The target is a sterol carrier protein from Actinomycetes.

Target sequence: MPFTDTADATHYLASVFQAGFDDPEISPALAKSGLVLRMDVTEPELVMTVDLVNQTIHTGDSDSGAPEANMTLGLTADTANRFWQGKVSVPLAVARGQIKLGGALPKLIALLPSAKPIQQRYVATLAADGRADLIA

Starting minibinder sequence: SEAERRATRAVIRFLRQVIRELEEELREGLEERRRRGGGISPEAEAMIARIRALLRVFRAALRVYQALLQ

Predicted starting complex, target first:
């Protein structure tokens, strides 16, 4: 069972982007990408807009002041959690219908090598928080 | 710069890996369709179509990144 509720999912799924923004070896590549990602997560439902250029994270689909997204991702929270554990190939997940993608796929794909250091640390973060229940 | 060339080579390696994975998935899907005489589900047909579209995109991207090294 992945996350218990939207707040639980938000905590972990936003934290990985914040870790990238806080890492000087990663942050410049994120800013240079030009991407503003809208993530429509289900089970539990979570809408998150991640501005990689200005390095802000906006949650909720109400009037939060979120910038206009130029890329959209539709996926379950379980798929997102497994991705950050290195267990999901994005191109295969898109082909299999596990991720619904709108926008410039090559720009997203070129960025995935930058996610690897964060993926390598994510399981340790779950363990340190006592969340072995999330470890796939 | 040399750092930029290293980053470009890393993307090229990743794109080649992705292309090979998609090619394998396509081969498996086409083999299944052949075995069933074309009677596979709409979902399986959609997956084959998506893989072909993704391969076109990634092969084009690979050519762009390879040109950056020349």
């Amino acid at each position: 069972m992945p996350f218990t509720d939207t707040a639980d999912a938000t905590h972990y799924l936003a934290s990985v982007f914040q870790a990238g923004f806080d890492d000087p070896e990663i942050s410049p590549a994120l800013a240079k990408s030009g991407l503003v990602l809208r993530m429509d997560v289900t089970e539990p439902e979570l809408v998150m807009t991640v501005d990689l250029v200005n390095q802000t994270i906006h949650t909720g689909d109400s009037d939060s002041g979120a910038p206009e997204a130029n890329m959209t991702l539709g996926l379950t929270a379980d798929t997102a959690n497994r991705f950050w554990q290195g267990k999901v190939s994005v191109p295969l997940a898109v082909a299999r219908g596990q991720i619904k993608l709108g926008g410039a796929l090559p720009k997203l794909i070129a960025l995935l090598p930058s996610a690897k250091p964060i993926q390598q640390r994510y399981v340790a973060t779950l363990a340190a928080d006592g969340r072995a229940d999330l470890i796939a | 710069s040399e750092a930029e060339r290293r980053a470009t080579r890393a993307v090229i390696r990743f794109l080649r890996q992705v292309i090979r994975e998609l090619e394998e998935e396509l081969r498996e899907g086409l083999e299944e369709r052949r075995r069933r005489g074309g009677g596979i589900s709409p979902e399986a047909e959609a997956m084959i179509a998506r893989i072909r579209a993704l391969l076109r995109v990634f092969r084009a991207a690979l050519r762009v990144y390879q040109a950056l090294l020349q």

All structures and outcomes here come from computed predictions of the interface, not from measurements of binding.

The first mutant, Glu25Asp in the binder's first helix, ranks far lower than the starting design, which remains the baseline. Glu25 forms a salt bridge with target Arg96, whereas with aspartate the binder cannot be placed on the target with confidence. Aspartate keeps the negative charge but is one methylene shorter, so the likely problem is the reach of the side chain and where its charge ends up.

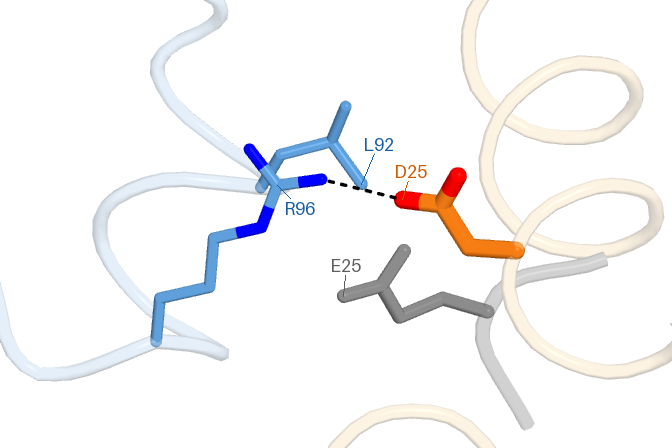
Glu25Asp near target Leu92 and Arg96, with the old side chain in gray, the new one in orange and target residues in blue. Throughout, dashed lines are the polar contacts of just the one model drawn; the text counts only contacts that most of the models share.

Val18Ala, also in the first helix, is predicted to be strongly beneficial. Alanine rests against target Pro91 just as valine does, and new contacts appear nearby: binder Phe14 reaches target Pro91, and binder Leu15 meets target Ile109. The smaller side chain may let the helix settle closer, and alanine also suits a helix better than branched valine does. This mutant becomes the baseline.

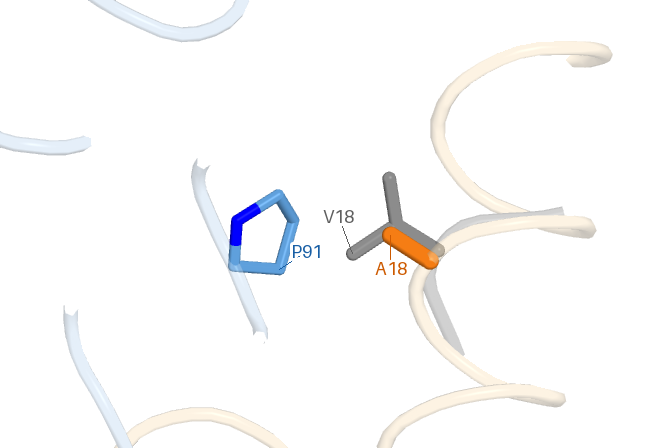
Val18Ala beside target Pro91.

Phe58Arg, in the second helix, is expected to give a much weaker binder and is set aside. The phenylalanine ring lies against target Pro91, Leu105 and Ile109, while the arginine mutant has no reliably modelled binding position. These target residues are all nonpolar, so a charged group buried among them would probably give up its surrounding water and find no partner in return.

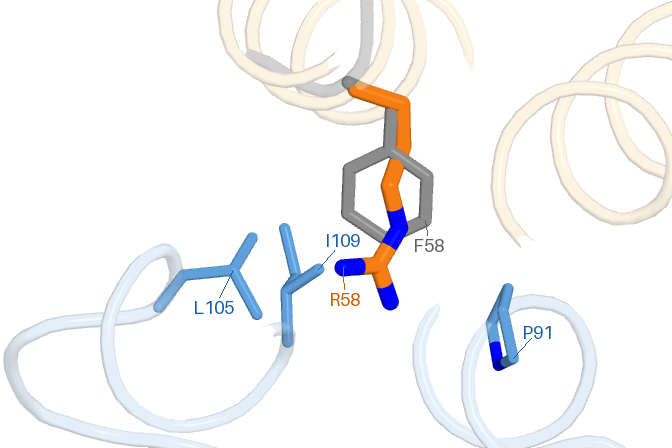
Phe58Arg laid onto the baseline's pose, with target Pro91, Leu105 and Ile109.

With Phe58Tyr, the design ranks far worse than the baseline. Tyrosine keeps the ring's contacts with target Pro91, Leu105 and Ile109, although binder Ile51 loses its packing against target Ala95. The only chemical addition is a hydroxyl, which suggests that this nonpolar patch has little tolerance for extra polarity or length. Phe58 stays.

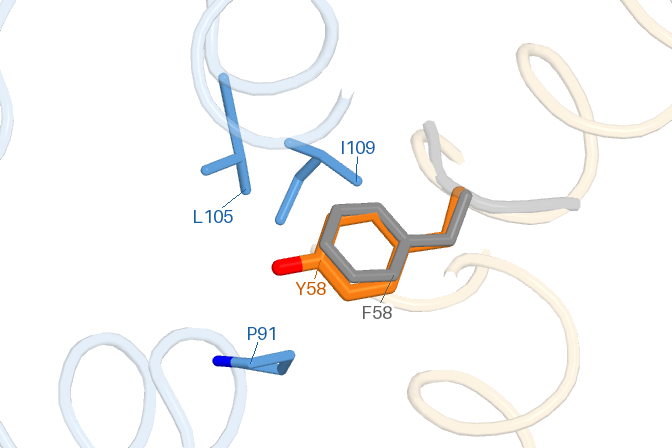
Phe58Tyr among target Pro91, Leu105 and Ile109.

Ala10Gln, in the first helix, is predicted to be neutral. Alanine only grazes target Pro113, and the longer glutamine packs against it. An added contact need not improve a design, perhaps because holding a flexible polar side chain in place costs about as much as the packing returns. The change is not kept.

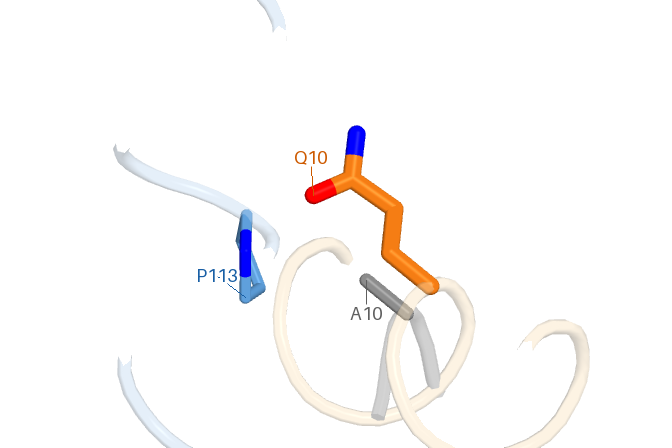
Ala10Gln next to target Pro113.

The Ile51Ala mutant, altered in the second helix, ranks higher. Isoleucine presses against target Ala95, which the new alanine only brushes, but binder Glu25 gains packing against target Arg96. As at position 18, trimming a branched side chain may let other residues fit better. Ile51Ala joins Val18Ala in the baseline.

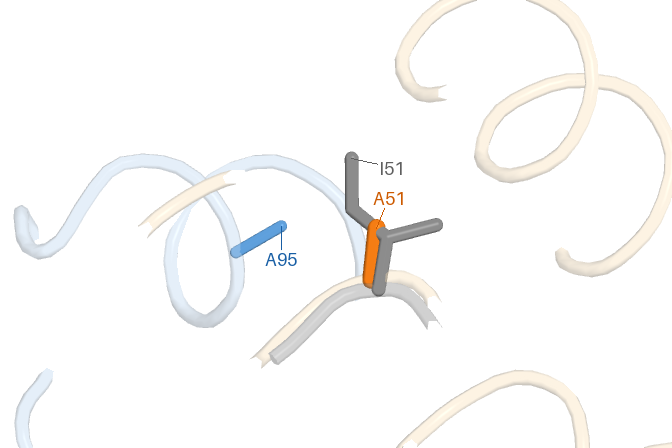
Ile51Ala beside target Ala95.

Phe14Leu, Leu22Pro and Phe58Arg together are predicted to be highly deleterious. In the baseline, Phe14 covers target Pro91, Ile109 and Leu112, binder Leu22 leans on target Pro91, and Phe58 occupies its nonpolar patch. The mutant yields no confident complex and is dropped. Phe58Arg is already very damaging alone, so the effects of shrinking Phe14, or of placing a helix-breaking proline in the first helix, cannot be separated out.

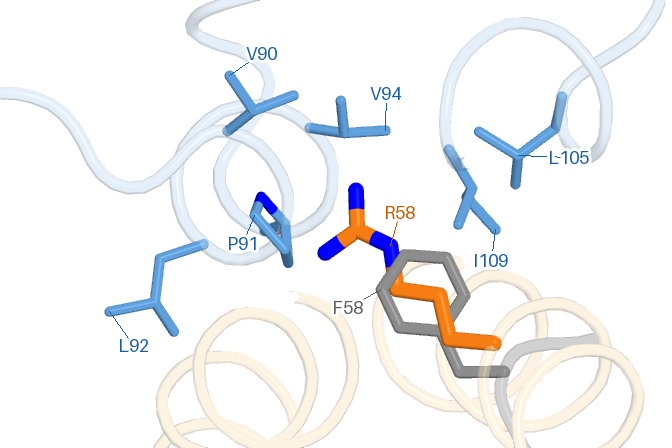
Phe58Arg overlaid on the baseline's pose, with target Val90, Pro91, Leu92, Val94, Leu105 and Ile109.

A mutant combining Glu25Gly, Arg50Lys and Tyr65Leu ranks far lower and is not kept. Glycine gives up the salt bridge and packing with target Arg96 and scarcely reaches target Leu92. In the second helix, Arg50 hydrogen-bonds to the backbone of target Val94 and Ala95, while lysine retains only the packing on Ala95. Leu65 loses tyrosine's faint touch on target Ala110.

The effects spread: binder Phe14 trades target Pro91 and Ile109 for Pro113, binder Val57 leaves target Leu105, and binder Met47 meets target Arg96. The lost hydrogen bonds and a flexible glycine within a helix are both plausible causes, but neither is isolated.

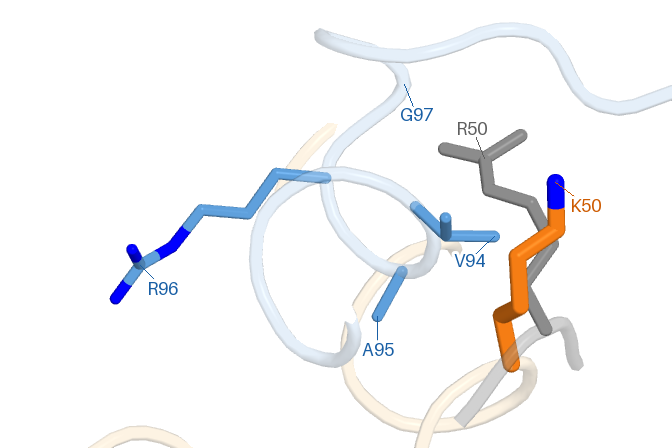
Arg50Lys near target Val94, Ala95, Arg96 and Gly97.

The Phe58Trp mutant is expected to be a much weaker binder than the baseline. Tryptophan still lies against target Pro91 and Ile109 but no longer against Leu105. Taken with the arginine and tyrosine results, this suggests a site that fits phenylalanine closely and resists side chains that are larger or more polar, even aromatic ones. Phe58 is retained.

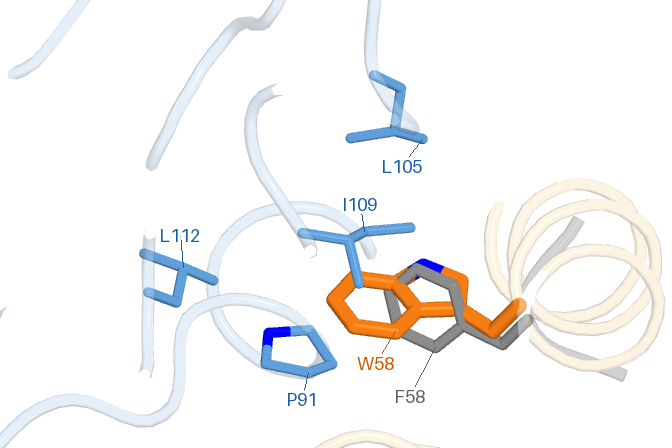
Phe58Trp among target Pro91, Leu105, Ile109 and Leu112.

Phe14Tyr, in the first helix, leaves the ranking about where it is and is not adopted. Either ring packs against target Pro91, Ile109 and Leu112. The hydroxyl that is so costly at position 58 is tolerated here, possibly because it can point toward solvent. Whether a substitution is conservative depends on its surroundings.

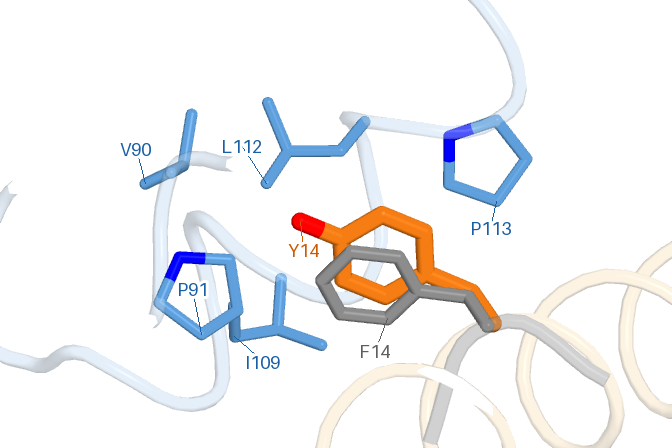
Phe14Tyr with target Val90, Pro91, Ile109, Leu112 and Pro113.

Arg50Lys, Leu54Ile and Tyr65Arg, all in the second helix, together rank far worse, so the baseline stands. Lysine again keeps the packing on target Ala95 but loses the hydrogen bonds to the backbone of Val94 and Ala95. Binder Ile54 preserves leucine's contacts with those residues and adds target Leu105, while binder Arg65, like tyrosine, only skims target Ala110. Elsewhere, binder Leu22 gains target Leu92 and binder Val57 loses target Leu105.

Both mutants containing Arg50Lys fare badly, which hints that arginine's broad guanidinium group engages the target backbone in a way lysine's amine does not. The accompanying changes leave this unproven.

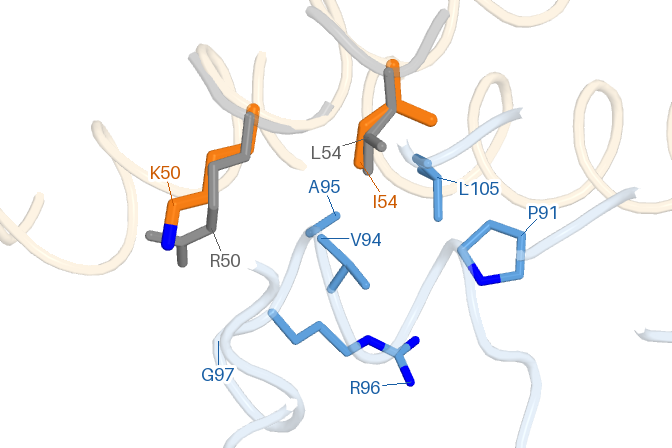
Leu54Ile and Arg50Lys with target Pro91, Val94, Ala95, Arg96, Gly97 and Leu105.

Glu21Phe, in the first helix, is predicted to be strongly deleterious and is discarded. Glutamate hydrogen-bonds to target Ser89 and packs against target Leu92, and phenylalanine keeps only the packing. The missing bond is the visible difference, but it need not be the cause: a bulky, rigid ring may simply fit this spot poorly.

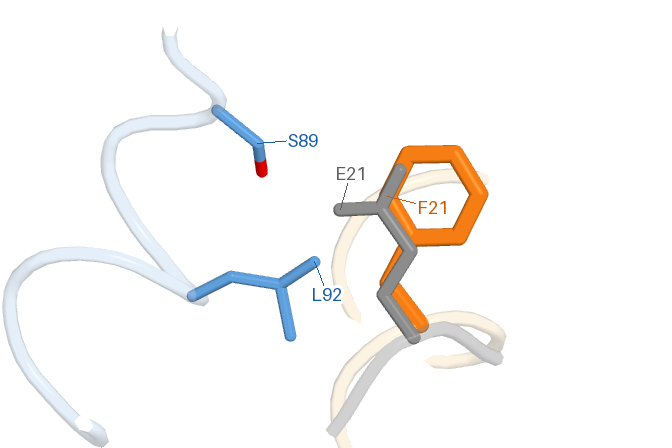
Glu21Phe beside target Ser89 and Leu92.

The mutant carrying Leu15Ile, Ala53Phe and Tyr65Asn is expected to be a stronger binder. In the first helix, Ile15 packs against target Ile109 as leucine does. In the second, Phe53 lightly touches target Leu105 where alanine has no consistent contact, and Asn65 gives up the marginal contact with target Ala110. Binder Phe14 gains target Pro113 and binder Ala61 gains target Ile109, while binder Phe58 loses target Leu105.

The pattern suggests a small resettling around target Ile109 and Pro113, though no single change can be credited. All three enter the baseline.

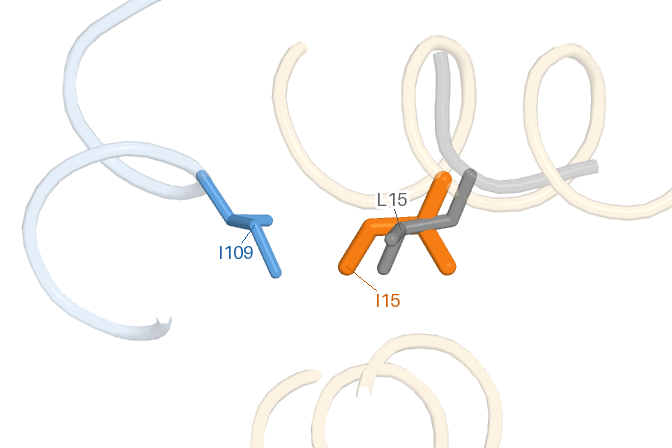
Leu15Ile next to target Ile109.

Combining Leu22Val, Arg50Met and Phe58Trp gives a mutant that ranks far below this new baseline and is rejected. The original residues supply, respectively, packing on target Pro91, hydrogen bonds to the target backbone at Val94 and Ala95, and a ring against target Pro91 and Ile109. With them replaced, the predicted placement becomes unreliable. Phe58Trp is costly alone in the earlier baseline, and methionine cannot donate arginine's hydrogen bonds, but each change's share is unknown.

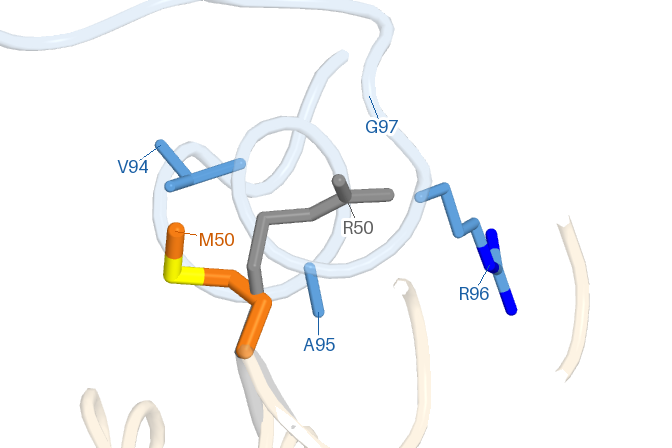
Arg50Met superimposed on the baseline's pose, with target Val94, Ala95, Arg96 and Gly97.

Phe14Tyr, Glu25Leu and Ala61Ser are predicted to be neutral as a set and are not carried forward. Tyr14 keeps the ring's contacts with target Pro91, Ile109, Leu112 and Pro113. Binder Ser61 only grazes target Pro106 and Ile109, where alanine packs against Ile109. Binder Leu25 holds on to target Leu92 but loses the packing and salt bridge with target Arg96, which binder Met47 now touches. The salt bridge thus appears dispensable, although the other changes could be compensating.

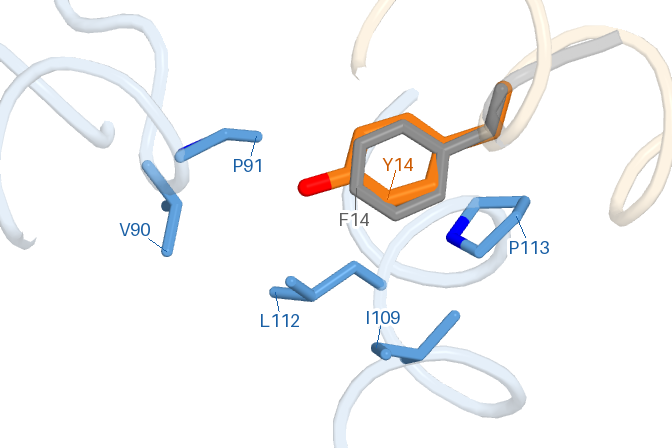
Phe14Tyr among target Val90, Pro91, Ile109, Leu112 and Pro113.

With Val11Ile, Phe14Tyr and Gly39Arg, the design ranks about level with the baseline, which stays in place. In the first helix, Ile11 rests on target Ala110 as valine does. Binder Tyr14 keeps target Pro91, Leu112 and Pro113 but loses Ile109. Position 39 lies in the binder's loop and makes no lasting target contact as either residue. Tyrosine at 14 again looks acceptable, with no evident advantage.

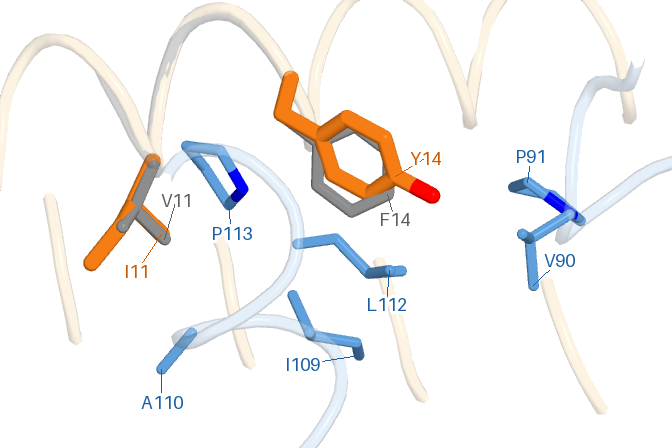
Phe14Tyr and Val11Ile with target Val90, Pro91, Ile109, Ala110, Leu112 and Pro113.

Ile15Arg is expected to make a far weaker binder. Isoleucine sits against target Ile109, whereas arginine only brushes target Pro106 and Ala110. Contacts shift on the second helix too: binder Ala61 loses target Ile109, binder Val57 moves from target Leu105 to Pro106, and binder Leu54 picks up Leu105. A long, charged side chain probably cannot cover target Ile109 as a compact nonpolar one does, and so disturbs the neighbouring packing. Ile15 stays.

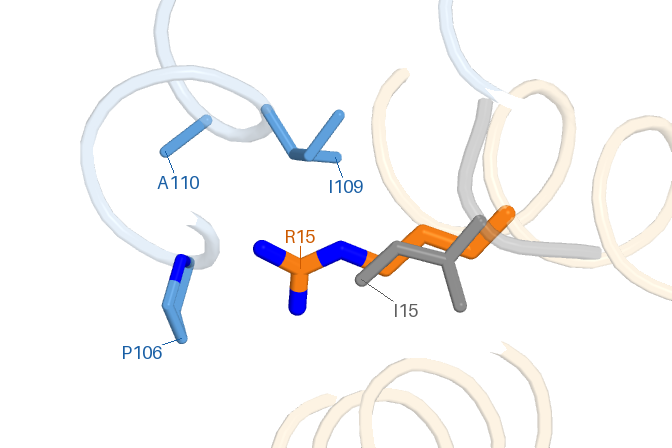
Ile15Arg near target Pro106, Ile109 and Ala110.

Glu25Met is predicted to be neutral, and the baseline keeps glutamate. Methionine cannot form the salt bridge, but it maintains packing against target Leu92 and Arg96 and adds Ala95. Aspartate keeps the charge and fares badly in the starting design, while methionine keeps the reach and is tolerated here. Length and packing therefore seem to matter more than charge at this position.

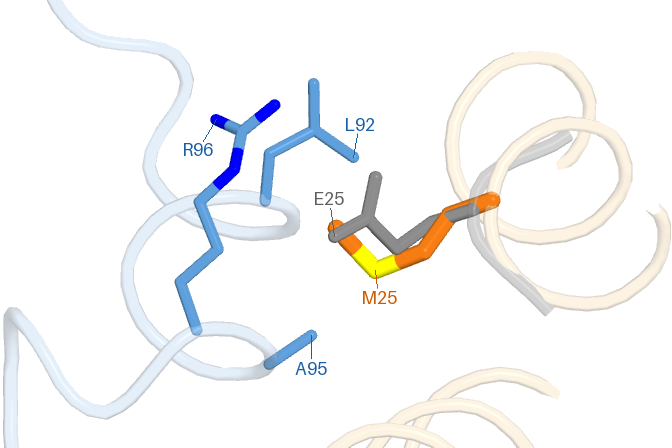
Glu25Met beside target Leu92, Ala95 and Arg96.

Glu21Leu ranks about the same as the baseline and is not adopted. Leucine retains the packing on target Leu92 and loses the hydrogen bond to target Ser89. Phenylalanine shows the same contacts yet ranks far lower against its own baseline, so contacts alone do not explain the difference. The ring's size or shape is a likelier cause than the lost bond.

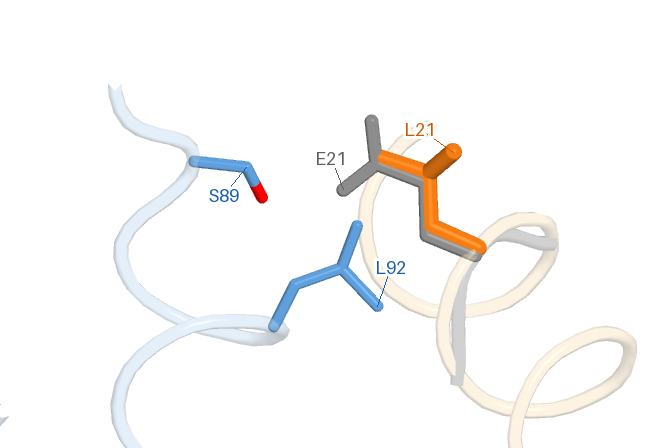
Glu21Leu next to target Ser89 and Leu92.

The best design overall carries Leu15Ile, Val18Ala, Ile51Ala, Ala53Phe and Tyr65Asn. It ranks far higher than the starting design, and its interface is predicted with confidence.

Final sequence: SEAERRATRAVIRFIRQAIRELEEELREGLEERRRRGGGISPEAEAMIARARFLLRVFRAALRVNQALLQ

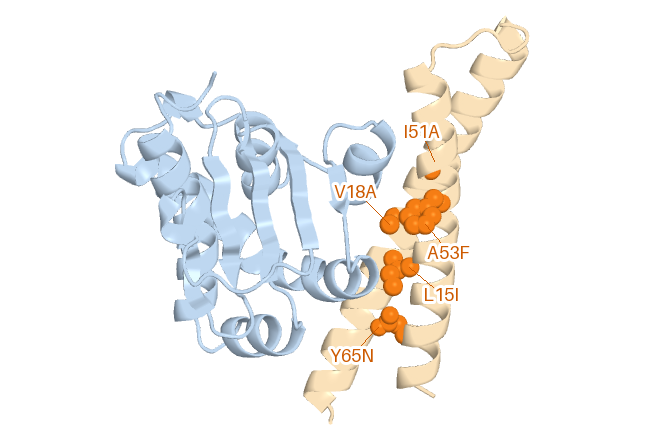
The whole final complex, with the target in pale blue, the binder in pale orange and the side chains that differ from the start as orange spheres.

Against this target, the predictions favor a closely fitted nonpolar face over target Pro91 and Ile109. On the binder, that means phenylalanine at 58, phenylalanine or tyrosine at 14, and isoleucine or leucine at 15, with Val11, Leu22, Leu54, Val57 and Ala61 supplying the surrounding packing. Alanine is preferred to the branched residues it replaces at 18 and 51.

Around that core, the predictions favor a side chain at binder position 25 long enough to pack on target Leu92 and Arg96, such as glutamate or methionine, and either glutamate or leucine at 21. Binder Arg50 seems worth keeping for its hydrogen bonds to the target backbone at Val94 and Ala95, although it is only ever changed alongside other residues. The binder substitutions to avoid, on these predictions, are arginine at 15 or 58, tyrosine or tryptophan at 58, phenylalanine at 21 and aspartate at 25.